Designing an antibody Fv against a DUF1292 domain-containing protein

The starting design is an antibody Fv modelled against an acidic surface of a DUF1292 domain-containing protein from Bacillales.

Target sequence: MKKRIKVTIADFTHLTENLNNPEELALYEAANGNTYDAEIEHDGYAIVDVTDEDYIELAPGEYQLMIEEWTNAGQIGERTLQTMSDPADDKALLYRTVDKEGTEIQAPQSLPKQVVELVANTWFGKKAKKIEE

Starting design: VH: DVQLQESGPSLVKPSQTLSLTCSVTGDSIRLKSASWIRKFPGNRLEYMGYVNPRGDPSYNPSLKSRISITRDTSKNQYYLDLNSVTTEDTATYYCANNRLEYWGQGTLVTVSA VL: DIVLTQSPATLSVTPGNSVSLSCRASQSVSTQLHWYQQKSHESPRLLIKYASTLMSGIPSRFSGSGSGTDFTLSINSVETEDFGMYFCQQTSSENYTFGGGTKLEIK

Modelled complex:
Amino acid sequence: MKKRIKVTIADFTHLTENLNNPEELALYEAANGNTYDAEIEHDGYAIVDVTDEDYIELAPGEYQLMIEEWTNAGQIGERTLQTMSDPADDKALLYRTVDKEGTEIQAPQSLPKQVVELVANTWFGKKAKKIEE
Amino acid sequence: DVQLQESGPSLVKPSQTLSLTCSVTGDSIRLKSASWIRKFPGNRLEYMGYVNPRGDPSYNPSLKSRISITRDTSKNQYYLDLNSVTTEDTATYYCANNRLEYWGQGTLVTVSA
Amino acid sequence: DIVLTQSPATLSVTPGNSVSLSCRASQSVSTQLHWYQQKSHESPRLLIKYASTLMSGIPSRFSGSGSGTDFTLSINSVETEDFGMYFCQQTSSENYTFGGGTKLEIK
């Protein structure tokens, strides 16, 4: 299954030392900061189509997994806390609450990951699950 | 245009090491990975393993004691070594990119006394 | 290992008719199931990835469906160039496996 990722290359030294071709380096530079569907190998390398003709392979630490569907992060009574990756901020989560029918009680908000964990632990009690990164 | 081509001996004796080369043209292998696959007589395909962009291999557990997948980025080549072969290793051997979208033409290796 | 069982082993068809090839997995592979065609003396060619995504350059008469354990490759109005072997392959487990293949031959 392809997984949604955001390219998060912080240090290009490894790439510049191993690439002889400026056009190939430009593919990594153009991809950085953007989101893609990626094939993740067992060793953690991600394979990403940058154009119709070119792909790149990203080492662990050069990308982050996006949670692209609402995931249950806690429940108290008939209300369920749900989270999803924020495509606009890789240090944040979209957060919402739903009723027992799955209807939004509160519109999605973008909050820092640590704040979402605190909200889940404080408002939904001990049954809230930790947010996975 | 990326192309892969396998080369090596077509006949290997039992107990010897089978050594194959995959030559890549049209792209650098420095930050790419590749896989080896074989097809036995009777049309059974087996994934053998791959080597990642840092040169670290991952192997099919059934072959792990006998297989080595390596590369030489200065020659733009991948290598397969399979030790202690038997007649059961007779197959057509392919190299491919990790997603198995680009395959070499394959090379038949017969293991026979 | 995940075992992929393809059926039938051989499928005889008159050109112009439609066929369906089955691949069943021993456990769920979600949509991590891919289809290959291999003609005599050629390398395998990827037709469909992730159960239903048709690769560029593959004729639209090919289609794939399924998820979990049951998968189907369909060929609508078989052409003479379609005869050969068809394999399914899973990438759900770290040890990739292939099905035993279906031979599509002229009736």

Binder residues carry H: for the heavy chain or L: for the light chain, and target residues have no prefix. Numbering is sequential along each chain and follows no antibody scheme.

In CDR-H1, H:Leu31 rests against Leu19 and Tyr28, H:Lys32 pairs with Glu24, and H:Ser33 hydrogen-bonds to Glu57. CDR-H2 gathers around Asp43 and Tyr45, while in CDR-H3 H:Arg99 lies across Ile47 and Tyr55 and forms salt bridges with Glu39 and Asp49. The light chain meets Met1, Lys2, Glu39, Glu41 and His42.

All structures and all changes in binding described here are computational predictions, and none has been checked by experiment. Each variant is built from, and compared with, the parent sequence, meaning the best design up to that point.

1. Q: What happens on changing H:Lys32 to Arg and H:Asn52 to Arg? A: Computed binding goes down, and the parent sequence stays. H:Lys32 pairs with Glu24 and touches Tyr55, while H:Asn52 hydrogen-bonds to Asp43 beside Tyr45. The variant cannot be placed reliably, so its contacts are unknown. Arginine may be too long for the space asparagine fills, but either replacement could be responsible.

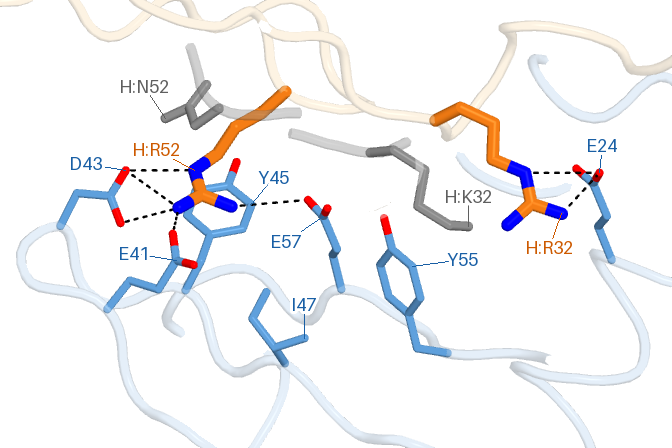
H:Asn52 to Arg and H:Lys32 to Arg near Glu24, Asp43, Tyr45 and Tyr55, with old side chains gray, new ones orange and target residues blue. Throughout, dashed lines are the polar contacts of just the one model drawn; the text goes by what most predictions agree on, which may be fewer bonds.

2. Q: How does H:Asn52 to Leu fare together with H:Arg99 to His? A: The variant ranks lower and is dropped. Its position on the target is uncertain, leaving only chemical inference. Leucine cannot reproduce the side-chain hydrogen bond to Asp43, and histidine, short and mostly neutral, is unlikely to keep arginine's salt bridges with Glu39 and Asp49.

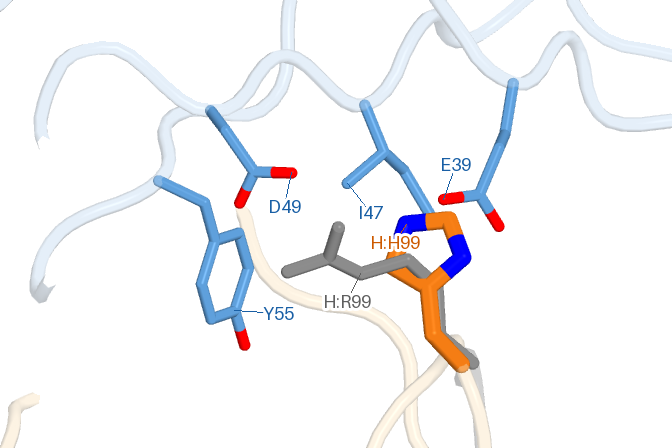
H:Arg99 to His, overlaid on the parent's pose, with Glu39, Ile47, Asp49 and Tyr55.

3. Q: What about H:Asn52 to Lys with L:Tyr50 to Trp? A: The predicted effect is negative, so neither is kept. L:Tyr50 in CDR-L2 lies against Met1, Lys2 and Glu39, where a larger ring might be crowded. Lysine could in principle pair with Asp43, yet it may fit less well than compact asparagine. No dependable model emerges to test either idea.

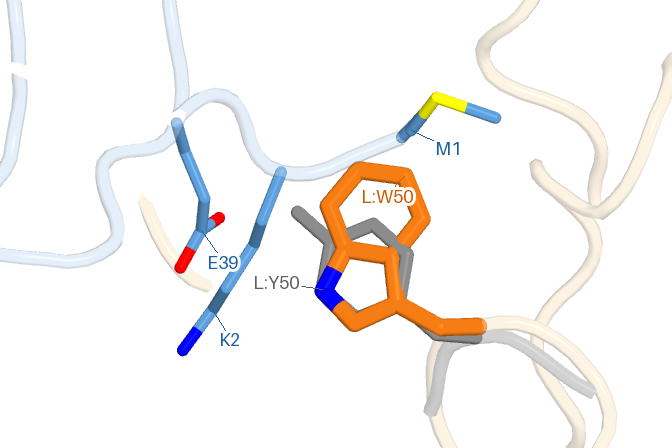
L:Tyr50 to Trp, overlaid on the parent's pose, beside Met1, Lys2 and Glu39.

4. Q: What follows from H:Arg30 to Gly and L:Thr31 to Asn? A: Computed binding goes up, and this variant becomes the parent sequence. Both positions lie at the rim. H:Arg30 grazes Asn18 and Asn20, glycine grazes only Asn18, and L:31 brushes Met1 before and after. These contacts do not explain the gain, although glycine might let CDR-H1 settle differently.

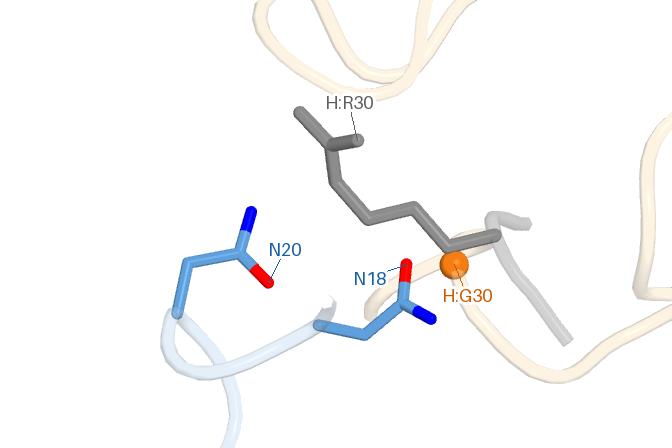
H:Arg30 to Gly near Asn18 and Asn20.

5. Q: What is the effect of H:Tyr50 to Lys with H:Arg99 to Lys? A: The pair is favored by the calculation and carried forward. H:50 exchanges a hydrogen bond to Asp43 for a salt bridge with Glu41. H:Lys99 keeps Asp49 and Tyr55 but lets go of Glu39 and Ile47. Elsewhere, H:Ser28 gains contacts with Leu19, Asn20 and Glu24, and L:Ser93 loses a backbone hydrogen bond to His42. An added positive charge among these acids plausibly helps, though its share is not isolated.

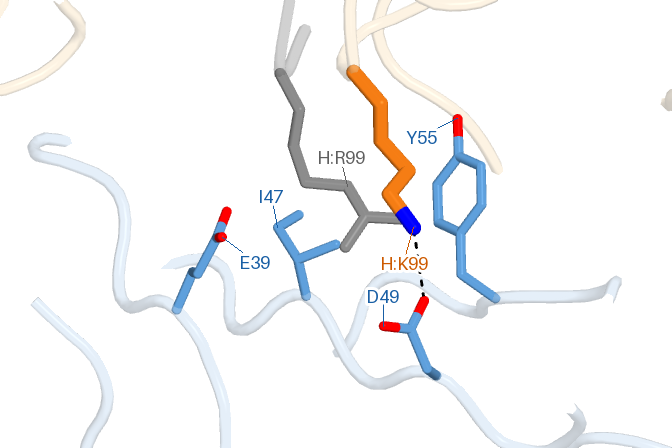
H:Arg99 to Lys among Glu39, Ile47, Asp49 and Tyr55.

6. Q: How do H:Leu31 to Phe and L:Tyr50 to Phe compare with the parent sequence? A: Together they rank lower and are set aside. H:Phe31 adds Leu19 and Tyr28 to leucine's contacts with Leu15 and Glu24, and H:Lys32 regains its salt bridge with Glu24. However, L:Phe50 lacks the hydroxyl that bonds to Glu39 and also leaves Lys2, while H:Ser28 loses contacts. The polar losses may outweigh the extra packing.

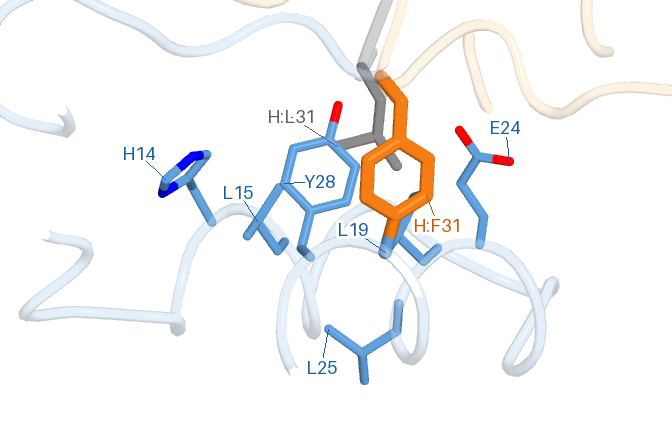
H:Leu31 to Phe with Leu15, Leu19, Glu24 and Tyr28.

7. Q: What comes of H:Asn52 to Leu with H:Arg54 to Asn? A: Computed binding goes down sharply, and the parent sequence stands. H:Leu52 touches Asp43 without a hydrogen bond and leaves Tyr45. H:Asn54 still touches Tyr45 but lacks arginine's hydrogen bond to it. H:Ser28 again loses contacts as H:Lys32 pairs with Glu24. A nonpolar group against a carboxylate, with less positive charge nearby, probably suits this patch poorly.

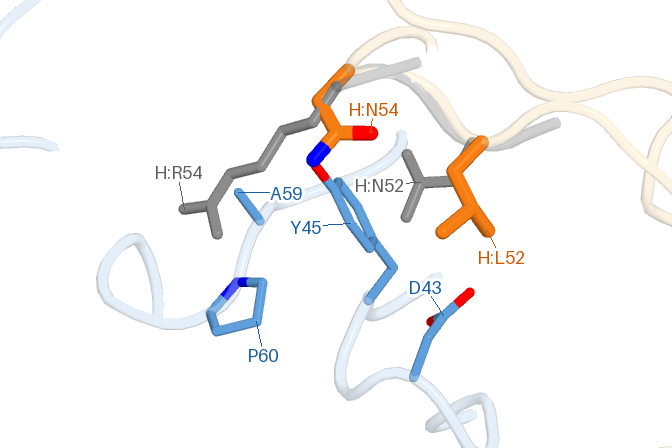
H:Asn52 to Leu and H:Arg54 to Asn near Asp43 and Tyr45.

8. Q: What does H:Ser28 to Asn do alongside H:Ser33 to Glu? A: The predicted effect is strongly negative, and both are discarded. In the parent, H:Ser28 bonds to Glu24 and the Asn20 backbone, and H:Ser33 holds Glu57 through both backbone and side chain. The variant has no trustworthy placement, but a glutamate facing Glu57 would be expected to repel it.

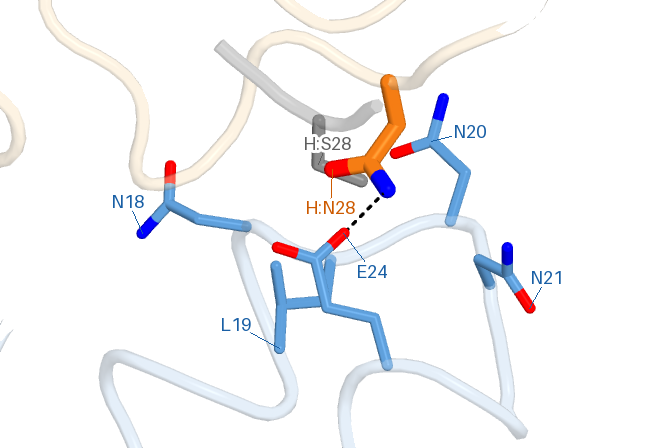
H:Ser28 to Asn near Leu19, Asn20 and Glu24.

9. Q: Where does H:Asn97 to Leu with L:Tyr50 to Ile rank? A: It ranks far lower and is not retained. H:Asn97 only skims Tyr55, whereas L:Tyr50 contacts Lys2 and hydrogen-bonds to Glu39. Isoleucine cannot supply that bond, and leucine might disturb the shape of CDR-H3. Both ideas are conjecture, since the modelled complex is unreliable.

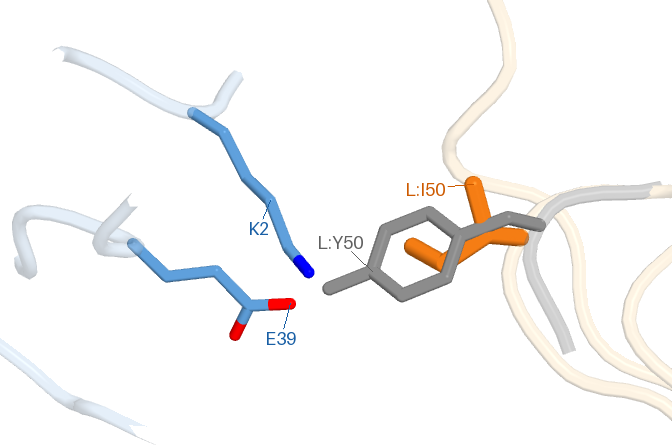
L:Tyr50 to Ile, overlaid on the parent's pose, with Lys2 and Glu39.

10. Q: What results from H:Lys32 to Arg and H:Pro53 to Arg? A: The calculation disfavors them, leaving the parent sequence unchanged. H:Arg32 bonds to the Tyr55 backbone but leaves Glu57. H:Arg53 trades proline's packing against Tyr45 and Glu57 for a bond to the Glu57 backbone and a salt bridge with Glu62, which H:Arg54 also reaches. H:Ser28 loses contacts. The new polar pairs may not repay the loss of proline's fit and rigidity.

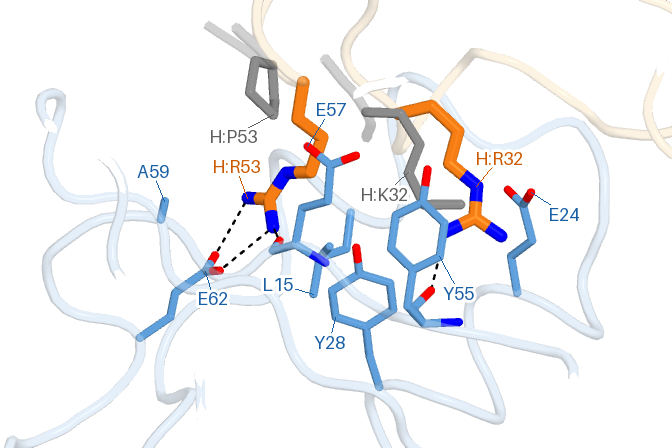
H:Pro53 to Arg and H:Lys32 to Arg with Tyr55, Glu57 and Glu62.

11. Q: What happens with H:Asn98 to His and L:Ser93 to Asn? A: Computed binding goes down, so neither carries over. H:98 moves from Glu57 to touch Ile47 and hydrogen-bond to Glu41, while L:93 remains at the fringe of His42. H:Asn97 gains a bond to Tyr55, L:Lys49 pairs with Asp49, and H:Ser28 slips off Leu19. These mostly added contacts do not account for the decline.

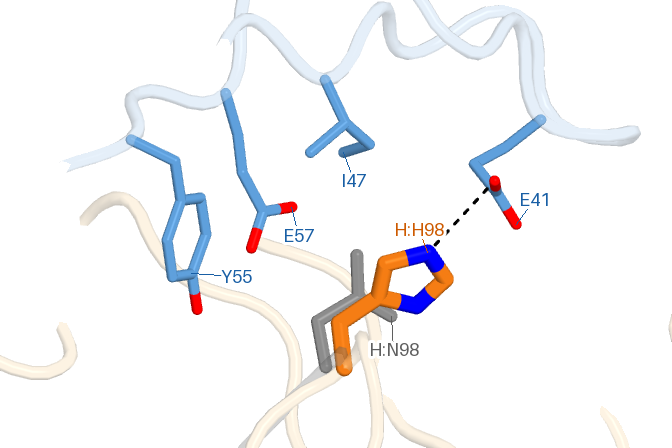
H:Asn98 to His among Glu41, Ile47, Tyr55 and Glu57.

12. Q: How does the calculation treat H:Asn52 to Asp with H:Pro53 to Asn? A: The variant is disfavored and dropped. H:Asp52 bonds to Tyr45 instead of Asp43, and H:Asn53 swaps proline's packing for bonds to Tyr28, Tyr45 and the Glu57 backbone. H:Lys32 gains salt bridges with Glu24 and Asp54, but H:Asp27 also nears Asp54, and H:Ser28 loses contacts. An acid near Asp43 and a looser loop are both plausible costs.

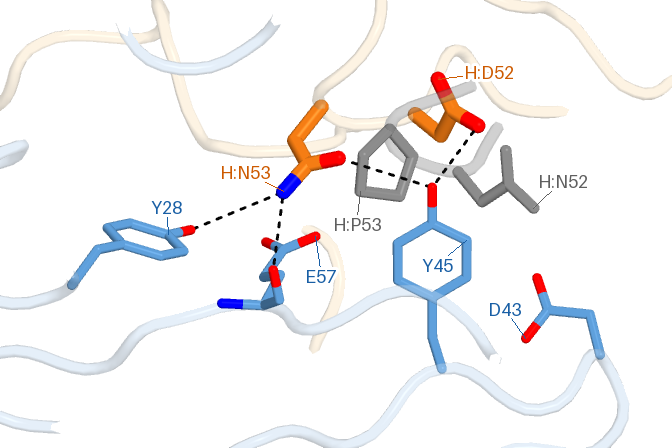
H:Pro53 to Asn and H:Asn52 to Asp with Tyr28, Asp43, Tyr45 and Glu57.

13. Q: What about H:Asn98 to Val with L:Tyr50 to Arg? A: The predicted effect is positive, and both join the parent sequence. H:Val98 leaves Glu57 to nestle against Glu41, Ile47 and Tyr55, a largely nonpolar spot that should suit it. L:Arg50 turns the hydrogen bond with Glu39 into a salt bridge, despite lying near the positive Lys2. Either replacement could drive the gain. H:Ser28 loses contacts here too, so that loss alone does not decide an outcome.

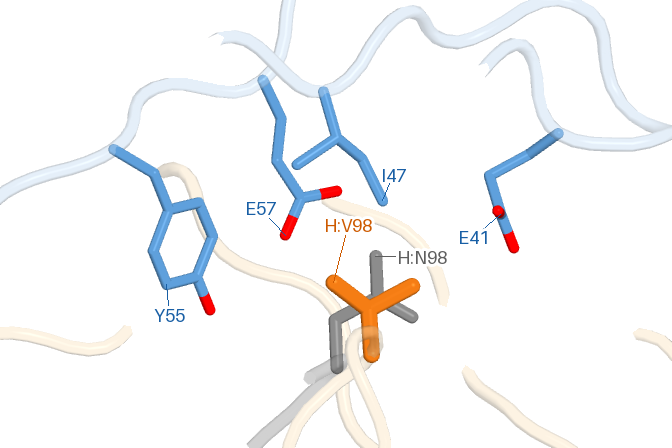
H:Asn98 to Val among Glu41, Ile47, Tyr55 and Glu57.

14. Q: What is the effect of H:Asp56 to Glu and L:Tyr96 to Lys? A: The variant ranks higher and becomes the parent sequence. H:56 makes no lasting contact with the target in either form. L:Lys96 in CDR-L3 replaces tyrosine's hydrogen bond to Glu41 with a salt bridge. That charge pairing is the likelier cause, though the two replacements are not tested separately.

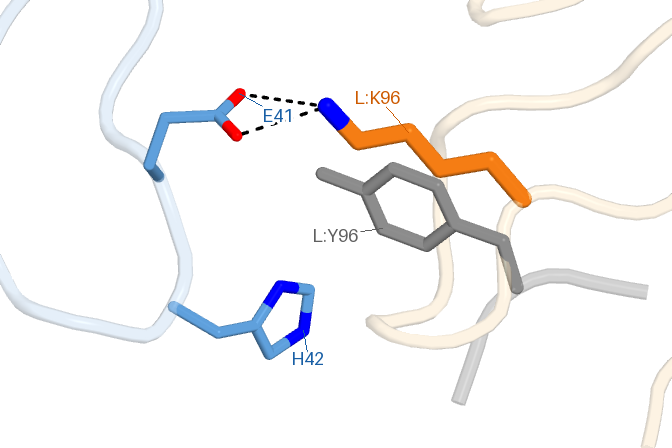
L:Tyr96 to Lys beside Glu41 and His42.

The best design overall is variant 14, which accumulates the replacements of variants 4, 5, 13 and 14. Its computed binding is far above that of the starting design, and its interface is modelled with confidence.

Final design: VH: DVQLQESGPSLVKPSQTLSLTCSVTGDSIGLKSASWIRKFPGNRLEYMGKVNPRGEPSYNPSLKSRISITRDTSKNQYYLDLNSVTTEDTATYYCANVKLEYWGQGTLVTVSA VL: DIVLTQSPATLSVTPGNSVSLSCRASQSVSNQLHWYQQKSHESPRLLIKRASTLMSGIPSRFSGSGSGTDFTLSINSVETEDFGMYFCQQTSSENKTFGGGTKLEIK

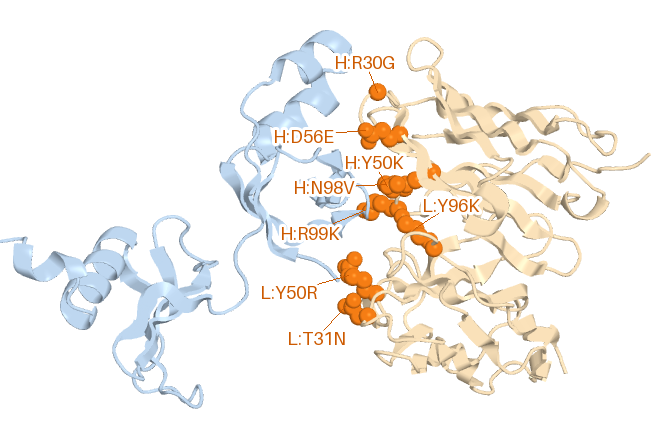
The whole final complex, with the target pale blue, the binder pale orange and side chains that differ from the start as orange spheres.

What does this target want from a binder? The predictions favor positive side chains facing its acidic strands: H:Lys50 at Glu41 and Asp43, L:Lys96 at Glu41, L:Arg50 at Glu39 and H:Lys99 at Asp49, with H:Lys32 at the helical Glu24. They favor nonpolar packing from H:Val98 against Ile47 and Tyr55, and from H:Leu31 against Leu15, Leu19 and Tyr28. They also favor retaining the small polar H:Ser33 at Glu57 and the H:Asn52, H:Pro53, H:Arg54 segment around Asp43 and Tyr45.

The predictions argue against acids facing Glu57 or Asp43, nonpolar side chains at L:50, and replacing H:Asn52 or H:Pro53, even with a positive residue. Because every variant carries paired replacements, these preferences for single positions remain inferences.